An exposed phenylalanine on a helix is the most striking feature of this site: a flat, greasy ring that a binder can cover, in a neighborhood otherwise rich in charged side chains. The protein that carries it is an ArsR family transcriptional regulator, or one domain of it; proteins of this family typically bind DNA and switch genes off. The binder is an antibody Fv, with heavy chain HC and light chain LC. Structures and outcomes here are all computed: each result is a predicted change in binding, and nothing has been measured.

Target sequence: MKLKDVEIVVMSDEEYREHLNQLFERVRRGEIHEPEPHKIMARTAEDIGMILTRERLRLLQIIREKRPESISELARILKRKEPNVHTDLTFLEGIGLLELKEGKDHVRKVPVVDYDALHITVPLTA

Starting design, HC then LC: VH: EVQLQQSGAELVRPGALVKLSCKASGFTITFYFIHWVKQRPEQGLELIGWIFPLNGKIIYDPKFQDKASITADTSSNTAYLQLSSLTSEDTAVYYCARNDNNLVMYWGQGTTLTVSS VL: DIKMTQSPSSMSASLGESVTITCKASRDISDFLSWYQQKPWKSPKTLIYYASYLADGVPSRFSGSGSGQDYSLTISSLESDDTATYYCLQDYNSLYTFGSGTKLELK

Predicted complex (target, then binder):
């Protein structure tokens, strides 16, 4: 069963720093190798806009809906240049919002989005 | 303007531990892959690993997994490379670098590490 | 581990000439290749990304080509400022690997 949703949580600078320090320590000790893909922490609501640009959101939606089999196919559907699409894919893979898997030819990279929604939580109080 | 300012040259003894720093200005490291690259005088460039500070994801080249520790402190906008159990093979220039919409675009000036007895 | 075989290891050329440097990957890397220039005692500088796209501020006399496993950097109308070591880099996977470098000297 595919995961239902991904959450982006805004937290204070201190909470964010402490979260990252704890995560770095666990990775350094070999307890984990990557953060949880279902939760992404950001410092401010402005950071959300830097993470989830209009073009990146459209890219995620098209991948989920059309399931392109290559970066070239995705770029054609989006009417965007391949390097710009590749840059967005690399960023989104890095933060855990998609995966890049090998295609059937074992060369092409196939983007995979296997969740249905993003949830953004912005606390209005400290 | 985008800059990566690395810490100064280090002269250390074998077996020691060193922590190199890479302070960013003109951007916030949180949203960028920060890479560490080793260059020995007689050889080319080798990736040590990279960190994505937004979510703390770290990747190490297997050759460096027991040698290097990459961290970041977003409050000081600084990435760090710690090297342990130093030997003469660790004598090199170490670069930090950032990528963005393109691959690796901005490099620090490098830190020379000399390991000698 | 993807190995990058870069050639030649060094070369000399005259001002105004055109030179070509090659990189061969141990597997198809689907255009995930970049070219870097490193001048003596300087940090590397990106010239070309995604096999053939020119980085901002890089003169158009630099060009990249190739596909699959075989890639080339061509420098036309050589200038004295082009004296440097050139590296290819694959970023097909998260563990980047560099070519061994090509040292270019101008006469």
């Amino acid at each position: 069963m595919k995961l239902k949703d991904v959450e982006i949580v805004v937290m204070s600078d201190e909470e964010y720093r402490e979260h990252l320090n704890q995560l770095f320590e666990r990775v350094r000790r070999g307890e984990i190798h990557e953060p949880e893909p279902h939760k992404i922490m950001a410092r401010t609501a402005e950071d959300i806009g830097m993470i989830l640009t209009r073009e990146r959101l459209r890219l995620l939606q098209i991948i989920r809906e059309k399931r392109p089999e290559s970066i070239s196919e995705l770029a054609r559907i989006l009417k965007r240049k391949e390097p710009n699409v590749h840059t967005d894919l690399t960023f989104l893979e890095g933060i855990g919002l998609l995966e890049l898997k090998e295609g059937k030819d074992h060369v092409r990279k196939v983007p995979v989005v296997d969740y249905d929604a993003l949830h953004i939580t912005v606390p209005l109080t400290a | 303007e985008v800059q990566l300012q690395q810490s100064g040259a280090e002269l250390v003894r074998p077996g020691a531990l060193v922590k190199l720093s890479c302070k960013a200005s003109g951007f916030t490291i949180t949203f960028y892959f920060i890479h560490w690259v080793k260059q020995r005088p007689e050889q080319g460039l080798e990736l040590i690993g990279w960190i994505f500070p937004l979510n703390g994801k770290i990747i190490y080249d297997p050759k460096f997994q027991d040698k290097a520790s990459i961290t970041a402190d977003t409050s000081s906008n600084t990435a760090y490379l710690q090297l342990s159990s130093l030997t003469s093979e660790d004598t090199a220039v170490y670069y930090c670098a950032r990528n963005d919409n393109n691959l690796v675009m901005y490099w620090g000036q490098g830190t020379t590490l000399t390991v000698s007895s | 581990d993807i190995k990058m075989t870069q050639s030649p290891s060094s070369m000399s050329a005259s001002l105004g000439e055109s030179v070509t440097i090659t990189c061969k990957a141990s597997r198809d890397i689907s255009d995930f290749l970049s070219w870097y220039q490193q001048k003596p005692w300087k940090s590397p500088k990106t010239l070309i990304y995604y096999a053939s796209y020119l980085a901002d501020g890089v003169p158009s006399r630099f060009s990249g080509s190739g596909s699959g496993q075989d890639y080339s950097l061509t420098i036309s109308s050589l200038e004295s400022d082009d004296t440097a070591t050139y590296y290819c880099l694959q970023d097909y996977n998260s563990l980047y690997t560099f070519g061994s470098g090509t040292k270019l000297e101008l006469k």

Residues are numbered sequentially along each chain. The phenylalanine is target F91. In the starting model HC F52 packs against it, along with target G94 and I95, while HC F33 rests on T90 and G94. HC F31 covers target D47, M50 and I51, and HC L54 lies on I51 and I95. Charge matters too: HC K57 pairs with target E34, and LC R27 pairs with E102. On the light-chain side, LC F32 meets target H86 and K109, three tyrosines (LC Y49, Y50 and Y53) gather at P83, and LC Y92 holds V107 and K109. The starting design is the first reference; a mutant replaces it only if its predicted affinity is higher.

Problem: In round 1, HC T30->R swaps a small polar residue in CDR-H1 for a long, positively charged one. How does predicted affinity respond?
Solution: It hardly moves, and the reference stays as it is. T30 makes only light contact with target Y16 and R43. R30 forms a salt bridge with target D47 but also lies against R43, which has the same charge. Attraction to one and repulsion from the other may roughly cancel. Elsewhere, HC L103 gains contact with target H86.

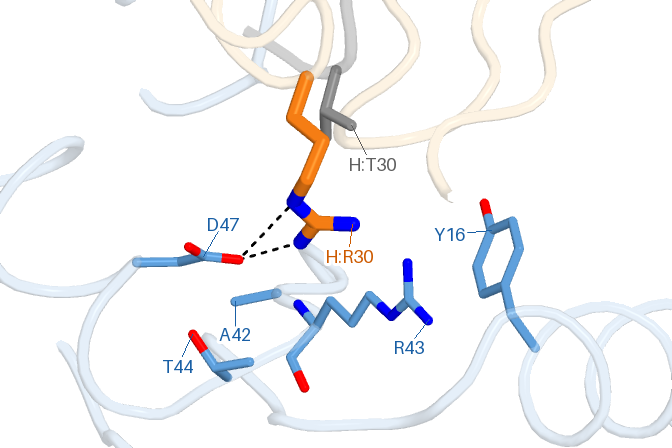
Close-up of HC T30->R with target residues Y16, A42, R43, T44 and D47; the old side chain is gray, the new one orange and the target blue. Each close-up shows one of several predicted models, with close polar atoms joined by dashes; the text follows the consensus of the predictions, so the two can differ.

Problem: Round 2 pairs HC F52->I in CDR-H2 with LC N93->L in CDR-L3. What does trading an aromatic ring and an amide for two aliphatic side chains do?
Solution: The calculation sees no real change, so neither mutation is kept. F52 packs on target F91, G94 and I95, whereas I52 keeps only G94. LC N93 touches K109 lightly, and L93 has no steady contact. Meanwhile HC F33 moves onto target F91 and HC L103 onto H86. One aromatic residue taking over from another at F91 may explain the even result.

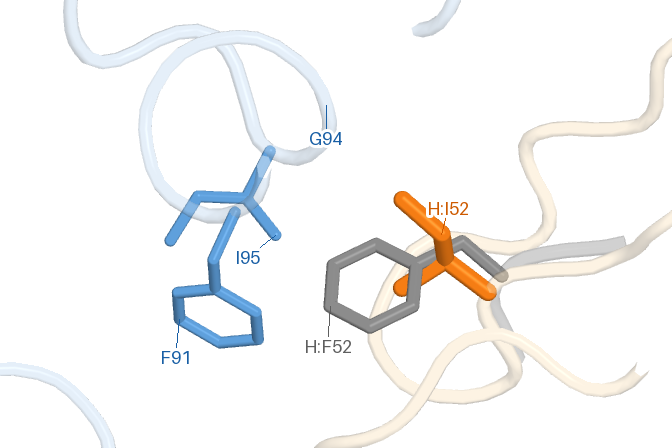
Close-up of HC F52->I with target residues F91, G94 and I95.

Problem: Round 3 combines HC F52->L with HC N101->P, the second in CDR-H3. Does the pair help or hurt?
Solution: Predicted affinity rises, and both mutations enter the reference. L52 touches target F91, G94 and I95 more lightly than F52 does. P101 keeps what N101 has, a backbone hydrogen bond to T87 and packing on that residue. The new contacts lie elsewhere: HC F33 packs on target F91, and HC D73 forms a salt bridge with R17. That pairing of opposite charges may contribute, but the round cannot divide the credit between its two mutations.

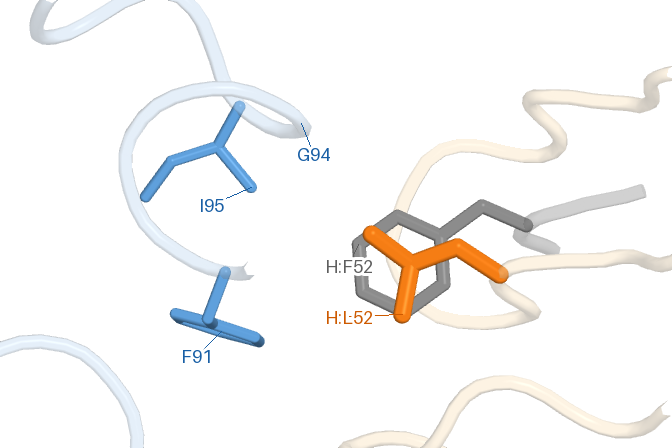
Close-up of HC F52->L with target residues F91, G94 and I95.

Problem: Round 4 makes one mutation, HC N102->D, which puts a negative charge in CDR-H3. Is it felt?
Solution: Barely; predicted affinity stays level and N102 remains. The asparagine brushes target N84, and the aspartate brushes T87 instead. Around them, HC I51 gains F24 while HC N55 and K57 gain P35, but HC L54 loses F91 and HC T74 loses a backbone hydrogen bond to R43. With so little contact at 102 itself, a small effect is unsurprising.

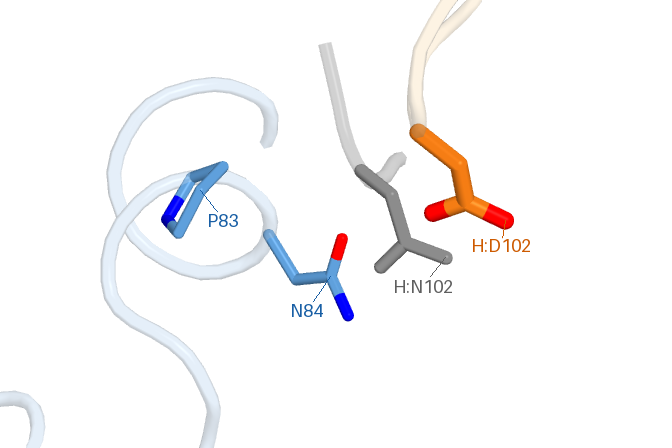
Close-up of HC N102->D with target residues P83 and N84.

Problem: Round 5 changes LC S30->D in CDR-L1, again adding a negative charge. What follows?
Solution: There is a predicted gain, and D30 joins the reference. S30 only grazes target V107 and R108; D30 packs on V107. HC K57 also regains its salt bridge with target E34 and packs on G94. Since this is the only mutation, the gain belongs to it. An acid may suit a stretch that includes the basic residues R108 and K109, although the model shows no salt bridge from D30 to either.

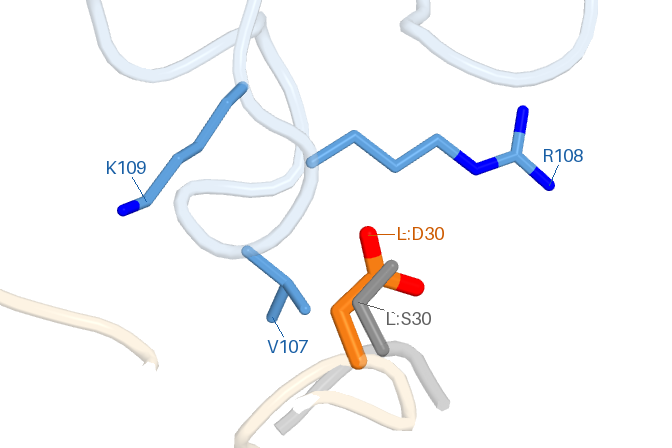
Close-up of LC S30->D with target residues V107, R108 and K109.

Problem: Round 6 returns phenylalanine to CDR-H2 with HC L52->F and adds LC F32->M in CDR-L1. Where does that leave the design?
Solution: About where it was, so the reference keeps HC L52 and LC F32. F52 packs on target F91, G94 and I95, where L52 has only G94. M32 stays on H86 and adds K109, and LC Y50 also reaches H86. Against this, HC F33 leaves target F91, and HC K57 loses both its salt bridge with E34 and its packing on G94. Gains in greasy contact may be offset by the lost charge pairing.

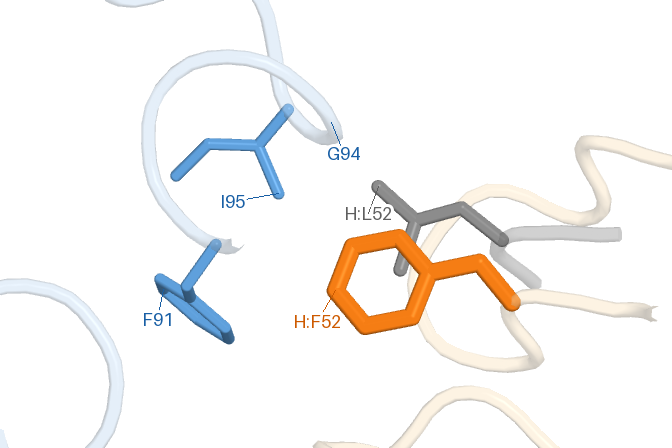
Close-up of HC L52->F with target residues F91, G94 and I95.

Problem: Round 7 joins HC F31->M in CDR-H1 to LC Y49->W in the light-chain framework. Can these large side chains be exchanged for others?
Solution: Not without cost: the pair scores below the reference and is dropped. Yet M31 still packs on target D47, M50 and I51, just as F31 does, and W49 still packs on P83, just as Y49 does. HC L54 even gains I95. The contacts do not account for the loss, nor do they show which mutation causes it.

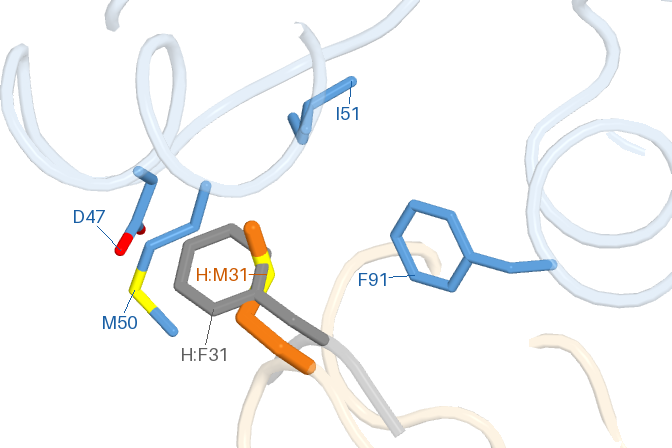
Close-up of HC F31->M with target residues D47, M50, I51 and F91.

Problem: Round 8 alters two light-chain tyrosines, with LC Y49->R and LC Y53->H. Does the patch around target P83 need both of them?
Solution: Apparently not, as predicted affinity is essentially unchanged; the reference retains its tyrosines. R49 and H53 both still pack on P83, and LC Y50 gains a hydrogen bond to target S72. Proline offers a surface that different side chains can rest on, which may be why the exchange is tolerated.

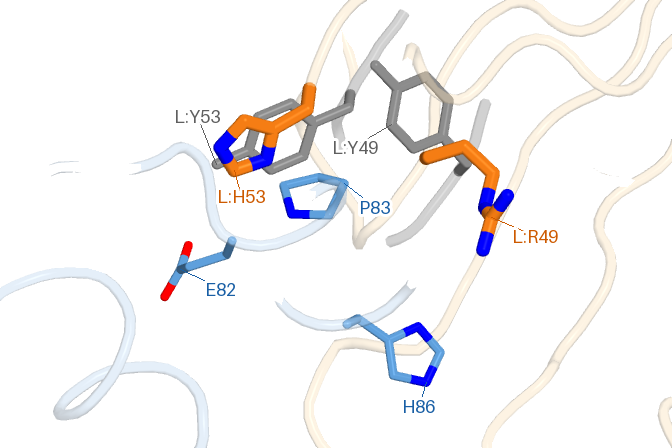
Close-up of LC Y53->H and LC Y49->R with target residues E82, P83 and H86.

Problem: Round 9 reverses a charge in CDR-H2 with HC K57->D and reshapes a CDR-H3 side chain with HC L103->I. How large is the effect?
Solution: Large: predicted affinity falls steeply, and both mutations are discarded. In the reference, K57 forms a salt bridge with target E34 and packs on G94, while L103 has no steady contact. The mutant's placement is too uncertain for its new contacts to be read. An aspartate facing E34 would set like charges against each other, a plausible reason, though the two mutations are not separated.

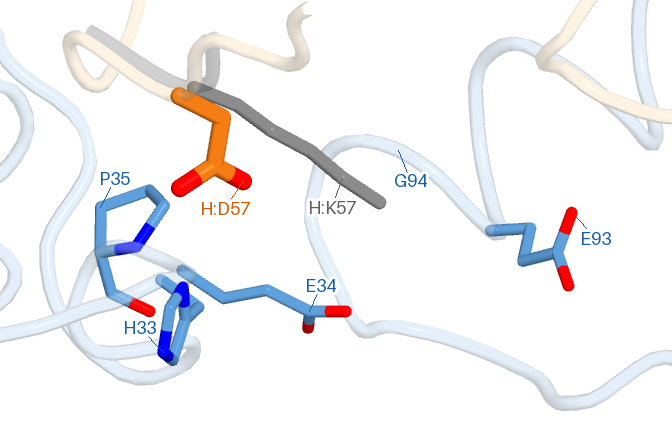
Close-up of HC K57->D, with the variant laid onto the earlier design's pose, and target residues H33, E34, P35, E93 and G94.

Problem: Round 10 puts small or polar side chains in place of two leucines: HC L54->S in CDR-H2 and HC L103->N in CDR-H3. What does the calculation say?
Solution: It strongly disfavors the pair, and the reference stands. L54 packs on target I40, I51 and F91, a thoroughly greasy setting; L103 again has no steady contact. No reliable arrangement emerges for the mutant. Serine is too small and polar to replace leucine's packing, which may explain much of the loss, but L103->N cannot be excluded.

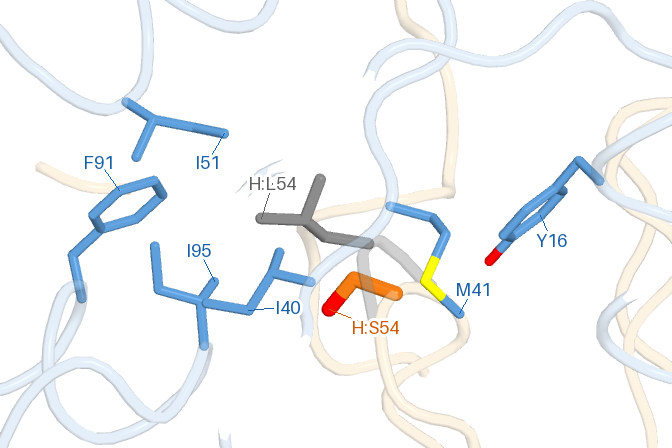
Close-up of HC L54->S with target residues Y16, I40, M41, I51, F91 and I95.

Problem: Round 11 replaces the proline in CDR-H3 with an aromatic residue, HC P101->Y. Does the extra bulk pay?
Solution: No change worth the name is predicted, and P101 stays. The proline lightly touches target P83 and T87. Y101 packs on T87 and makes a backbone hydrogen bond to it. These firmer contacts bring no predicted benefit, and the model does not show why.

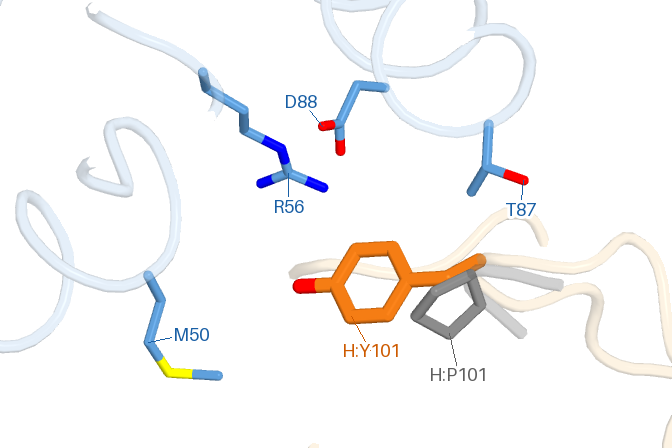
Close-up of HC P101->Y with target residues M50, R56, T87 and D88.

Problem: Round 12 brings in two tyrosines, HC T30->Y in CDR-H1 and HC L52->Y in CDR-H2. Are more aromatic rings better here?
Solution: Far from it; predicted affinity drops sharply and neither tyrosine is kept. On paper the contacts look rich. Y30 packs on target Y16, R43 and D47, and its side chain bonds to the backbone of M41; Y52 packs on G94 and I95. HC F31 gains F91 and HC L54 gains I95, while HC F33 loses F91 and HC K57 loses G94. Those losses seem too modest to explain so large a fall.

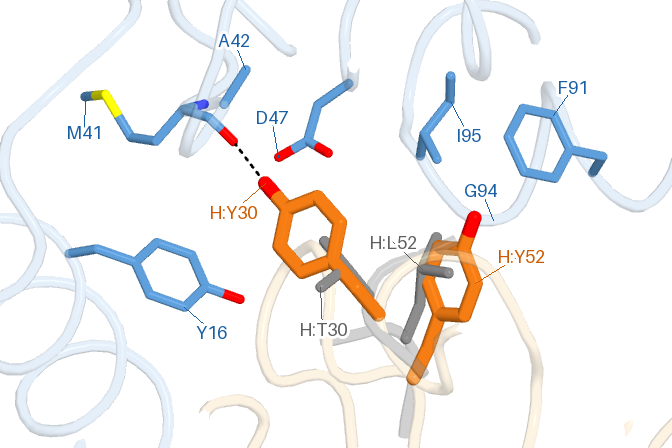
Close-up of HC T30->Y and HC L52->Y with target residues Y16, M41, A42, D47, F91, G94 and I95.

Problem: Round 13 takes the charge off CDR-H2 with HC K57->M and adds a ring to CDR-H3 with HC N102->F. Can the lysine be spared?
Solution: The combination scores far below the reference and is rejected. K57 holds target E34 by a salt bridge and packs on G94; N102 only skims N84 and T87. Once more the mutant has no dependable modelled position. Methionine is long enough to pack but has no charge to offer E34, a likely part of the problem, with F102 as a possible accomplice.

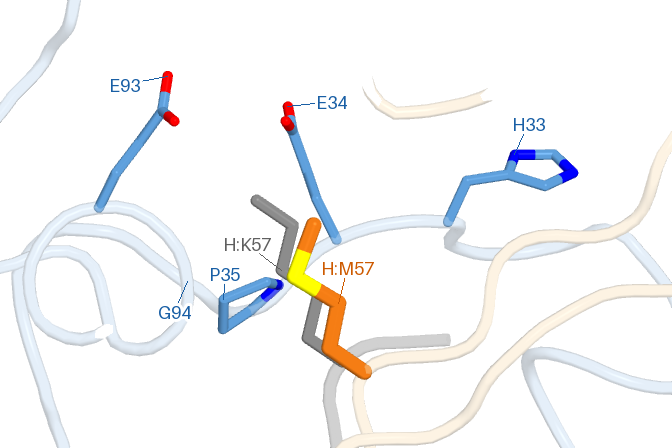
Close-up of HC K57->M with target residues H33, E34, P35, E93 and G94.

Problem: Round 14 couples HC N55->L in CDR-H2 with LC F32->S in CDR-L1, so one site turns greasy and the other polar. What is the result?
Solution: A predicted loss, leaving the reference untouched. The N55 side chain bonds to the backbone of target G94, and the residue packs on P35. L55 gives up both and packs on I40 and I95. LC F32 packs on H86, but S32 reaches nothing steadily. Leucine cannot replace the hydrogen bond, and serine is too small to replace the ring; either could matter.

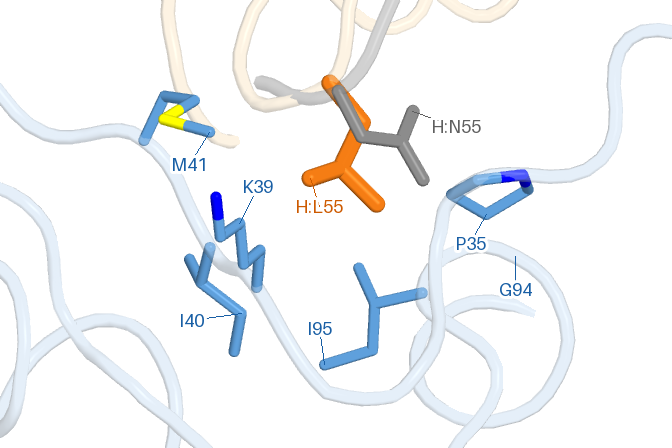
Close-up of HC N55->L with target residues P35, K39, I40, M41, G94 and I95.

Problem: Round 15 brings back HC T30->R, now on the current reference, together with LC D91->F in CDR-L3. Does the outcome differ from round 1?
Solution: Yes, predicted affinity increases, and both mutations are adopted. R30 again pairs with target D47 and again sits near R43, now packing on Y16 as well. LC D91 has no steady contact, whereas LC F91 packs on target H86, as LC Y50 now does too. HC D73 also packs on R17. Aromatic contact with the histidine may help. R30 alone is neutral on the starting design, which hints at LC F91 or the combination without proving either.

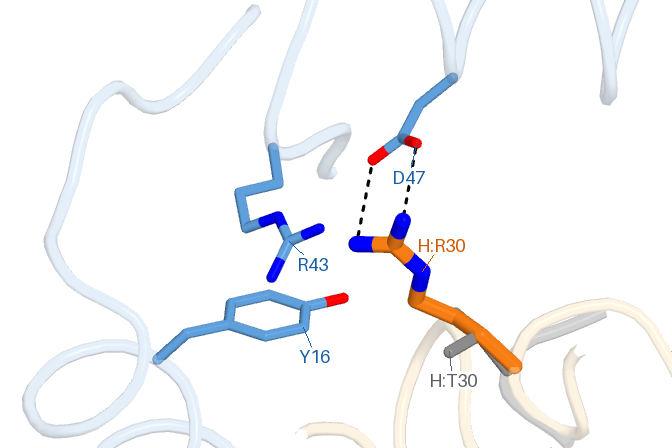
Close-up of HC T30->R with target residues Y16, R43 and D47.

Problem: Round 16 revisits HC N102->D and adds LC F32->E in CDR-L1. Can an acid stand in for the ring?
Solution: It seems to manage, since predicted affinity is practically the same, but the reference does not change. F32 packs on target I71, H86 and K109. E32 packs on H86, bonds to it and forms a salt bridge with K109. D102 still makes only light contacts, with P83, N84 and T87. LC R27, however, loses its salt bridge with target E102, so one charge pair may simply be traded for another.

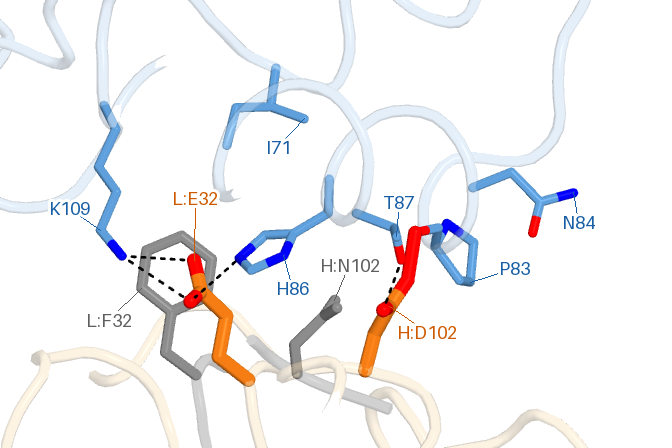
Close-up of LC F32->E and HC N102->D with target residues I71, P83, N84, H86, T87 and K109.

The best design overall is therefore the reference from round 15, carrying HC T30->R, F52->L and N101->P with LC S30->D and D91->F. Its predicted affinity is far above that of the starting design, though its modelled interface earns only moderate confidence.

Final design, HC then LC: VH: EVQLQQSGAELVRPGALVKLSCKASGFTIRFYFIHWVKQRPEQGLELIGWILPLNGKIIYDPKFQDKASITADTSSNTAYLQLSSLTSEDTAVYYCARNDPNLVMYWGQGTTLTVSS VL: DIKMTQSPSSMSASLGESVTITCKASRDIDDFLSWYQQKPWKSPKTLIYYASYLADGVPSRFSGSGSGQDYSLTISSLESDDTATYYCLQFYNSLYTFGSGTKLELK

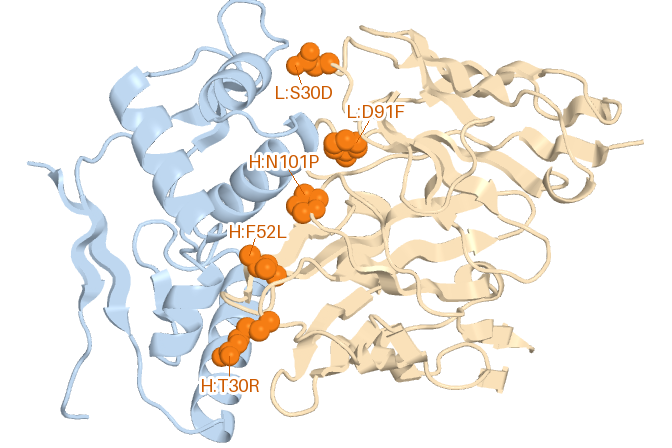
The whole final complex, with the target pale blue, the binder pale orange and the side chains that differ from the start shown as orange spheres.

What does this target want from a binder? The predictions favor a greasy center framed by well-placed charges. HC 57 has the most consistent evidence: lysine faces target E34, and both an acid and a neutral side chain there coincide with steep predicted losses, each time alongside another mutation. HC 54 calls for a greasy residue such as leucine over I51 and F91, and a small polar one is best avoided. HC 55 seems to want a side chain that can bond to the backbone of G94. HC 31 is best left as phenylalanine, though its loss is seen only alongside a change at LC 49.

HC 52 accepts leucine, isoleucine or phenylalanine, while tyrosine appears only in a poor pair with HC Y30. At HC 30, arginine can reach D47 but must live beside R43. HC 101 and 102 look forgiving, apart from an unresolved doubt about phenylalanine at 102.

On the light chain, aspartate at 30 is the clearest single gain, beside V107 and near basic residues. An aromatic residue at 91 suits H86, with its credit shared with HC R30. LC 32 tolerates methionine or glutamate, but serine is suspect. LC 49 and 53 can vary while still covering P83. LC R27, Y50 and Y92 make sensible contacts with E102, E82 and V107, but no round changes them, so their importance remains an assumption.